Engineer: The target is the mRNA interferase HigB from Dyadobacter: MVIHDKKKLIELKRKNLGNKRLIQAVNQLIKDLEDGSITTIDELIKIRRDANRVHSRGFYFFDLHVHRALILIQLTTDKATIMWTGTHQEYAKTFKNNTNTIEKWLRTKRLLN

The starting minibinder has 63 residues: MSESERLFNEYVARVGGDPAEAEELFEEALRASGGSDAKARDEAYRLALEILIDEHEERRRRQ

Computed backbone of the complex, before any changes:
């Protein structure tokens, strides 16, 4: 896939230079998304078993060591858009571990109706 | 001069980068490693180069 708004991942690495496991996790996510020919959800899950679908429009959380990334996966256009990154603590604070709060956040950002 | 330091400096020159900003990135990478020996410096140059390439390529795409 082509990764859009990839700067969020680059900035995450820049802010965490001492966290080798995080940097390796970010590099592996980029490789998994860019190098694969991913045309189905099953193929995505096979490559990234940590993919957690949180909305039917194709919003997924992915694990990046002690961080998470929210990514919009659009298989029909071969596109992965980086929407958000944060620590597990920031995830809990922002989304409250709740599907309704995730959907509200998406609407606030005008990513849903 | 180590191979990693040479490659880092060559890339900065090739892309017309600011040497002072590049040195700051290297120093951040070195501080993050917690060391100051040749191995730590070599790792810091490799990491700094990785980030510099990422940032340069992203800036080019957005311009």
């Amino acid at each position: 896939m082509v990764i859009h708004d990839k700067k969020k991942l680059i900035e995450l690495k820049r802010k965490n230079l001492g966290n080798k496991r995080l940097i390796q996790a970010v590099n592996q996510l980029i490789k998994d998304l860019e190098d694969g020919s991913i045309t189905t959800i099953d193929e995505l899950i096979k490559i990234r078993r940590d993919a957690n679908r949180v909305h039917s429009r194709g919003f997924y959380f992915f694990d990046l060591h002690v961080h998470r990334a929210l990514i919009l996966i659009q298989l029909t256009t071969d596109k992965a858009t980086i929407m958000w990154t944060g620590t597990h603590q920031e995830y809990a604070k922002t989304f409250k571990n709740n599907t309704n709060t995730i959907e509200k956040w998406l609407r606030t950002k005008r990513l849903l109706n | 001069m180590s191979e990693s330091e040479r490659l880092f400096n060559e890339y900065v020159a090739r892309v017309g980068g600011d040497p002072a900003e590049a040195e700051e990135l290297f120093e951040e990478a070195l501080r993050a490693s917690g060391g100051s020996d040749a191995k730590a410096r070599d790792e810091a140059y490799r990491l700094a180069l990785e980030i510099l390439i990422d940032e340069h390529e992203e800036r080019r795409r957005r311009q």

How does it sit?

Analyst: The complexes are computer models, and every binding outcome is a prediction drawn from them. The binder's second and third helices lie against a positively charged target surface. Binder E28 and E55 form salt bridges with target R14, E50 and D54 with K13, and E43 with K20. Binder L25, A32, L47 and I51 pack against a stretch including target R14, L17 and I23.

Engineer: The first step is E58W. What happens on replacing this third-helix glutamate, which rests against target K7 and I10?

Analyst: It is predicted to impair binding sharply. Tryptophan keeps those contacts and reaches target K6, but that probably cannot make up for removing a negative charge near lysines.

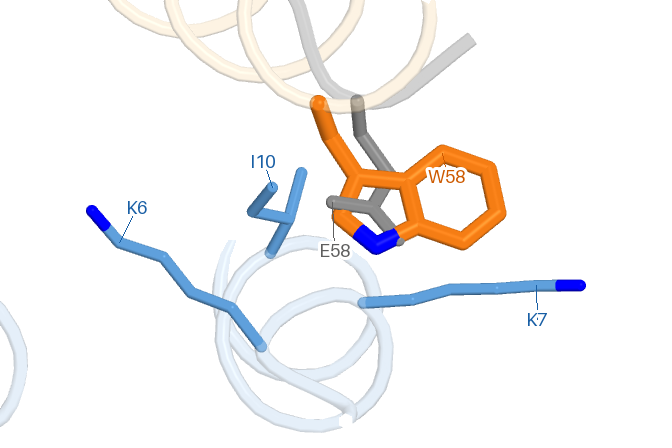
E58W beside target K6, K7 and I10, with the old side chain gray, the new one orange and target residues blue. Each close-up shows one of several predicted models, with close polar atoms joined by dashes; the text goes by what most predictions agree on, which may be fewer bonds.

Engineer: What about E28Y, in the second helix, where the glutamate pairs with target R14?

Analyst: A large loss of binding is predicted. The variant has no reliable placement, so losing the salt bridge or accommodating a bulky ring can only be suggested as causes.

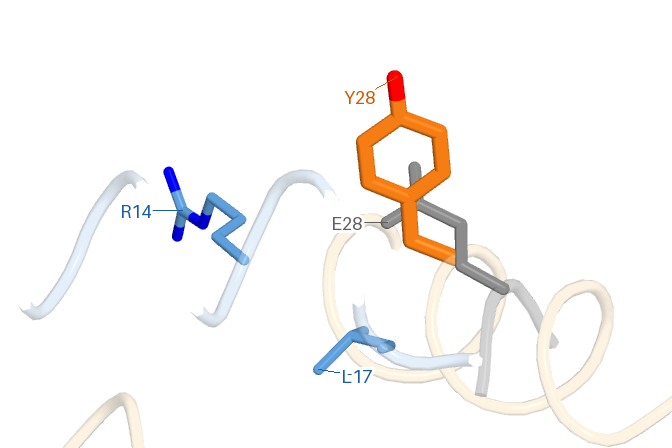
E28Y with target R14 and L17.

Engineer: Binder E55 pairs with that arginine from the third helix. How does E55R fare?

Analyst: This is predicted to impair binding severely, and the model cannot settle on a pose. Attraction to target R14 plausibly turns into repulsion.

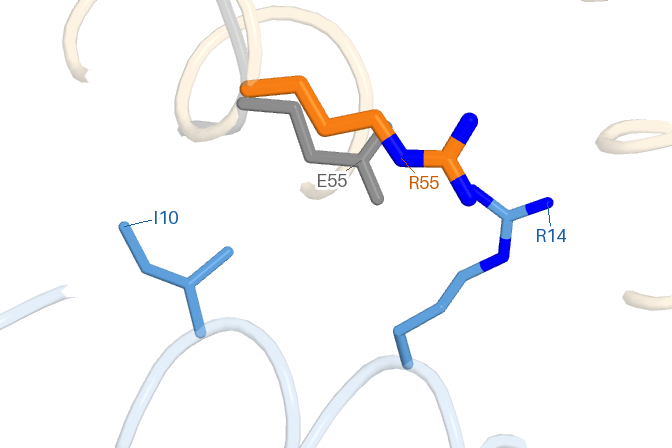
E55R overlaid on the earlier design's pose, with target I10 and R14.

Engineer: And E43Q/L47Q? In the third helix, E43 bridges to target K20, while L47 packs against target L17 and I23.

Analyst: The pair is predicted to weaken binding greatly. Q43 touches K20 without a salt bridge, and Q47 retains only I23. The bridges from binder E28 and E50 also go. Lost charge and lost nonpolar packing could each contribute.

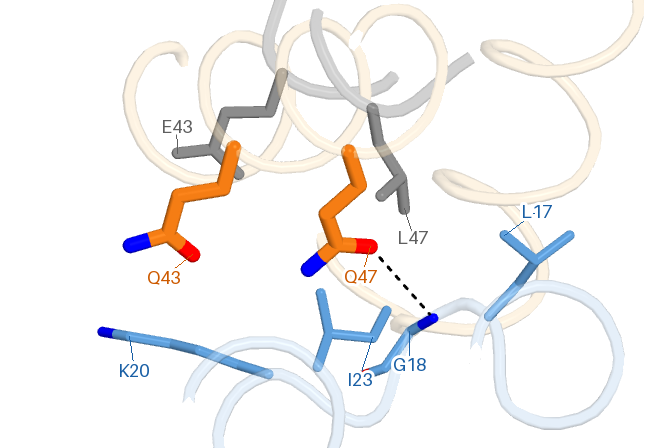
E43Q/L47Q with target L17, G18, K20 and I23.

Engineer: Next is I51E/E58A. Binder I51, mid-interface, lies against target K13, R14 and L17, and E58 against K7 and I10.

Analyst: Predicted binding falls steeply, with no dependable pose. A hydrophobic contact and an acid near lysines disappear together, so neither can be singled out.

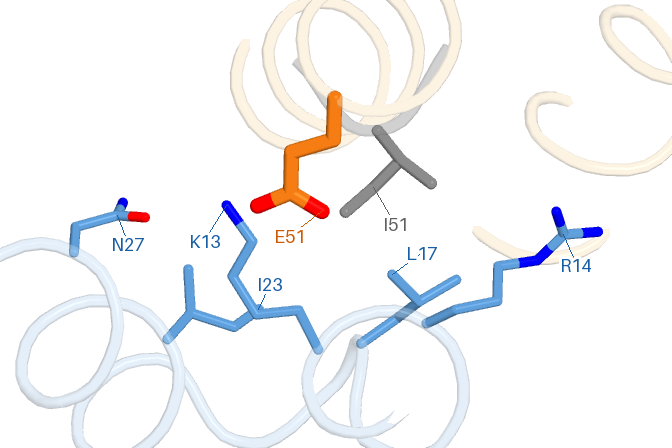
I51E overlaid on the earlier design's pose, with target K13, R14, L17, I23 and N27.

Engineer: What does E58R do in place of that glutamate beside target K7 and I10?

Analyst: It is predicted to impair binding heavily. The placement is uncertain, but a positive side chain would likely be repelled by the nearby lysines.

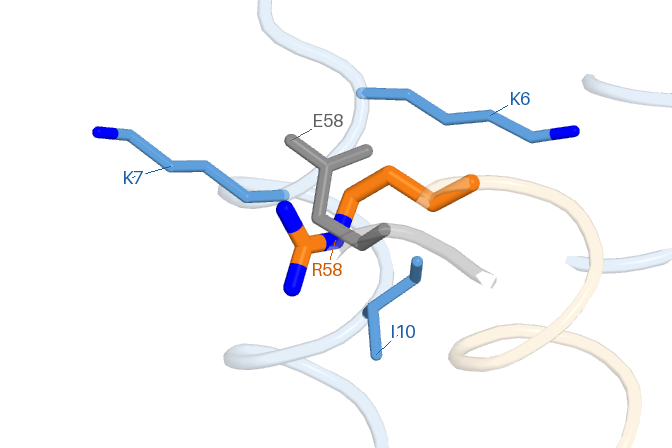
E58R with target K6, K7 and I10.

Engineer: Near the binder's C-terminus, R62 sits close to the like charge of target K7. What about R62E?

Analyst: This substitution is predicted to improve binding, and it carries forward into the best design so far. E62 only grazes K7, so the benefit probably comes from relieved repulsion and a more favorable local charge.

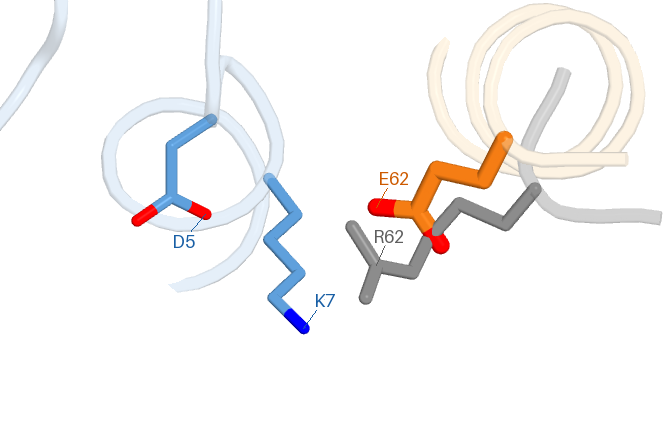
R62E with target D5 and K7.

Engineer: On that background comes A29S/L47Q. A29, in the second helix, just brushes target L17, and L47 contacts L17 and I23.

Analyst: The prediction is much weaker binding. S29 still brushes L17. Q47 packs on L17 and hydrogen-bonds to its backbone but leaves I23, while binder E62 gains a bridge to K7. Polar groups may suit this greasy patch poorly, though the substitutions' effects cannot be separated.

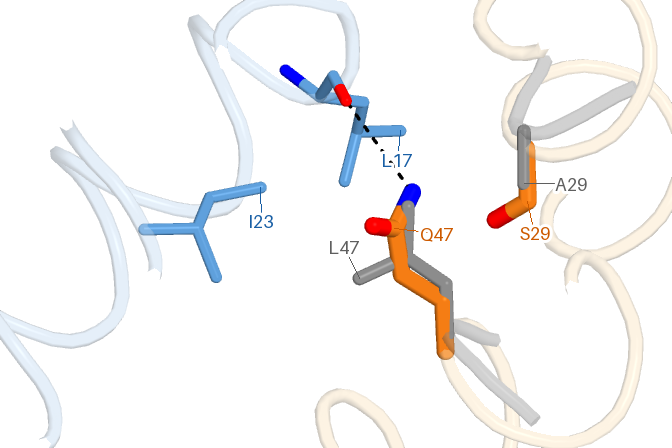
A29S/L47Q with target L17 and I23.

Engineer: How about L47I/E62H, changing the leucine on target L17 and I23 and the glutamate grazing K7?

Analyst: Together they are predicted to impair binding badly. I47 keeps I23 but loses L17, H62 makes no lasting contact, and binder E28 and E50 lose their bridges. Isoleucine's different branching may shift the packing, but the missing acid could matter too.

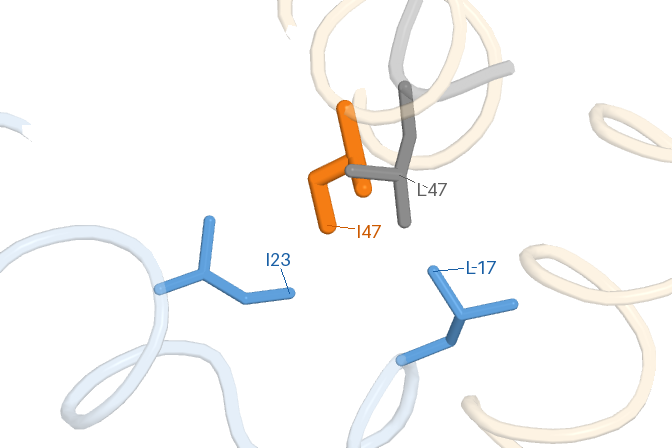
L47I with target L17 and I23.

Engineer: In the best design so far, I51 packs against target K13 and L17. What does I51A do?

Analyst: Binding is predicted to drop drastically, and no convincing pose emerges. Alanine is probably too small to fill the space between the helices.

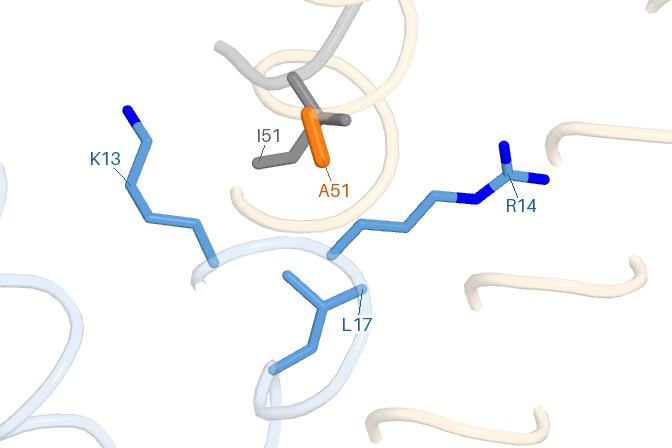
I51A with target K13, R14 and L17.

Engineer: And E62Y, where the glutamate has only that light contact with target K7?

Analyst: It is predicted to impair binding. Tyrosine finds no stable partner on the target, which suggests that the glutamate's charge is useful even without close packing.

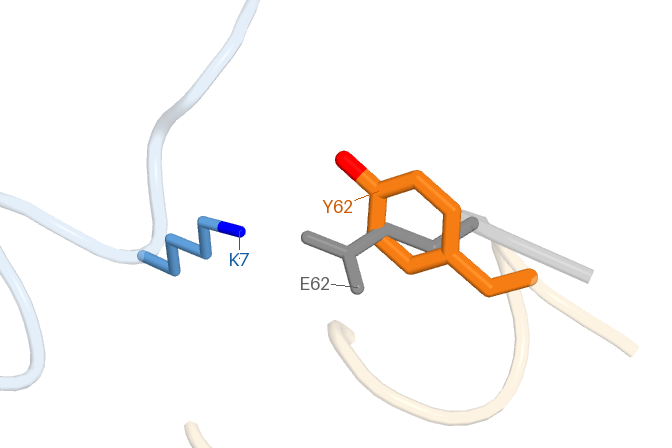
E62Y with target K7.

Engineer: Then comes L47E/E58R, replacing the leucine against target L17 and I23 and the glutamate against K7 and I10.

Analyst: A major loss of binding is predicted, with the pose unresolved. E58R is already very unfavorable alone in the starting design, so this says little about L47E.

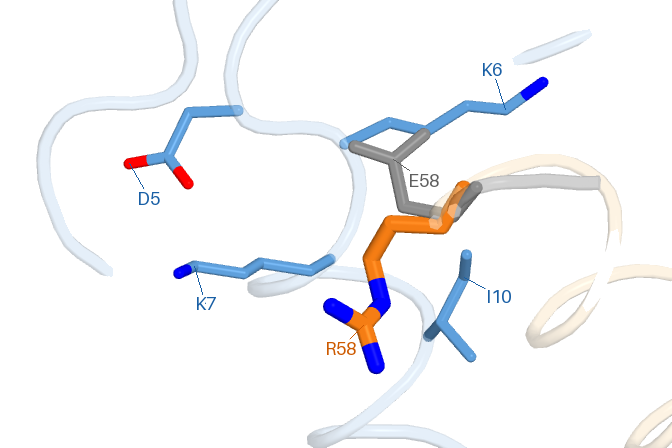
E58R overlaid on the earlier design's pose, with target D5, K6, K7 and I10.

Engineer: What about L7E/E28R? Binder L7, in the first helix, has no regular target contact, and E28 bridges to target R14.

Analyst: This step is predicted to improve binding, and both substitutions join R62E in the best design so far. E7 stays off the interface, while R28 hydrogen-bonds to R14's backbone despite their like charges. Binder E55 gains target I10, and I51 loses L17. The hydrogen bond may help, as may E7's negative charge, but neither substitution appears alone.

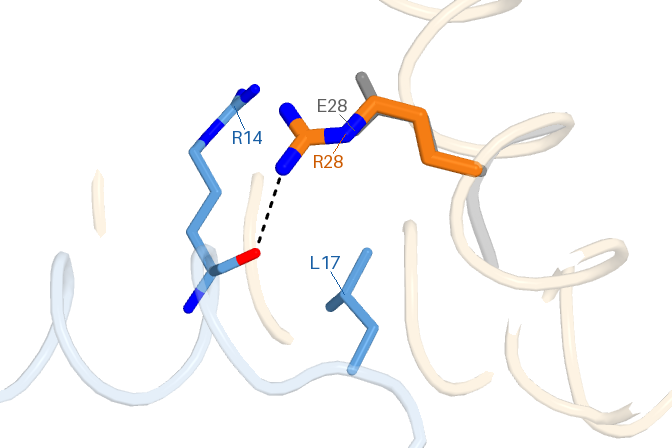
E28R with target R14 and L17.

Engineer: Binder I51 now packs only against target K13. How does I51L compare?

Analyst: Predicted binding weakens. Leucine keeps K13 and adds R14, so the contacts do not explain the loss. Isoleucine's shape may simply fit better.

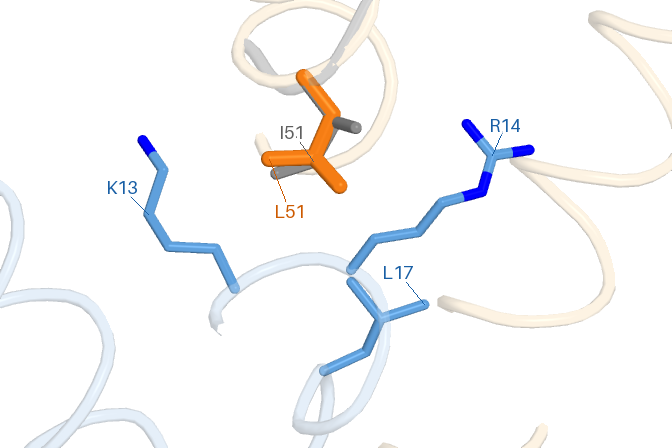
I51L with target K13, R14 and L17.

Engineer: And E55L, where the glutamate now rests on target I10 as well as bridging to R14?

Analyst: That is predicted to impair binding greatly. Leucine keeps I10 but cannot form the bridge. Binder L47 loses I23, although I51 regains R14 and L17 and E62 pairs with K7. Taken with E55R, this points to a need for negative charge here.

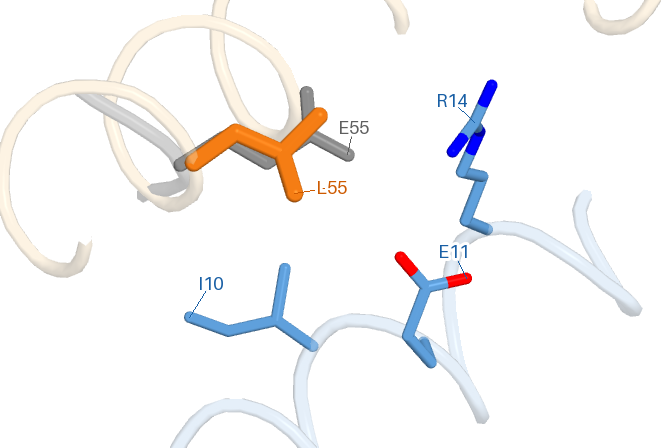
E55L with target I10, E11 and R14.

Engineer: Binder E58 currently touches target K6, K7 and I10. What does E58D do?

Analyst: It is predicted to leave binding about the same, so E58 stays. The shorter aspartate loses K6 but keeps K7 and I10. Given the tryptophan and arginine results, charge seems to matter more than reach.

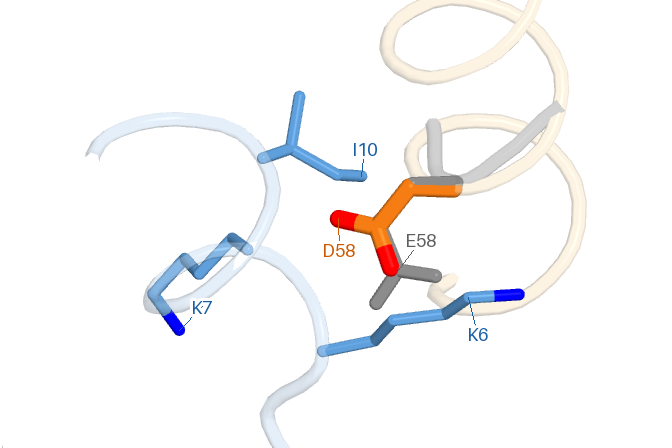
E58D with target K6, K7 and I10.

Engineer: What about I51D, replacing the isoleucine against target K13?

Analyst: The models predict far weaker binding and a different pose. D51 bridges to target R57 and both packs against and hydrogen-bonds to Q74 and T76. A short, charged side chain probably cannot replace isoleucine's packing at the original site.

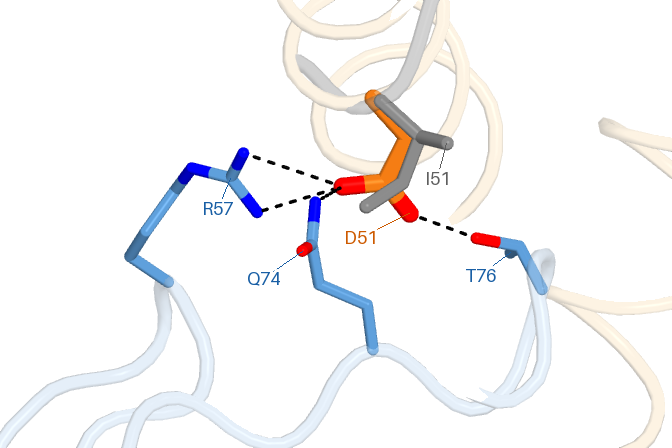
I51D with target R57, Q74 and T76, the previous binder overlaid on the variant's pose.

Engineer: Which design comes out best overall?

Analyst: L7E/E28R/R62E has a confidently modeled interface and is predicted to bind better than the start. Its sequence is: MSESEREFNEYVARVGGDPAEAEELFERALRASGGSDAKARDEAYRLALEILIDEHEERRREQ

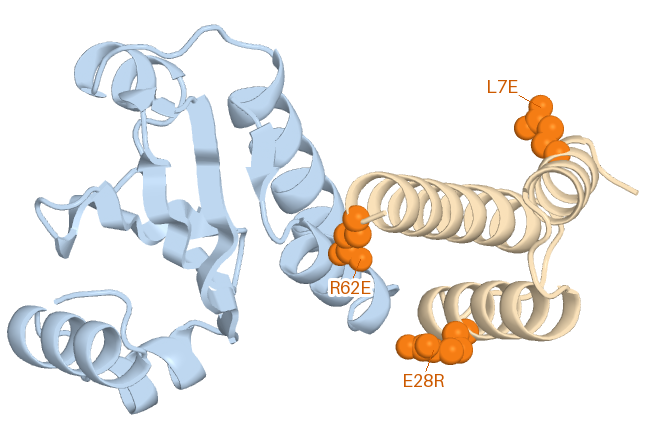
The final complex, with the target pale blue, the binder pale orange and the side chains of L7E/E28R/R62E as orange spheres.

Engineer: So what does this target want from a binder?

Analyst: The predictions favor acids along the third helix, facing the target's lysines and arginine: glutamate at binder position 55 for target R14, either acid at 58 near K7 and I10, and glutamate at 62. Binder E50 and D54 pair with target K13 but are never varied, and E43, opposite K20, changes only in combination.

They also favor hydrophobic side chains of the right shape amid those charges. Isoleucine is preferred at binder position 51. Leucine at 47, against target L17 and I23, looks worth keeping, though its replacements all come with other substitutions. At 28, arginine reaching the target backbone is favored together with L7E, so like charges need not always rule a design out.

The changes to avoid, by these predictions, are removing or reversing the charge at binder positions 55 and 58, putting tyrosine at 28 or 62, and making 51 small or acidic.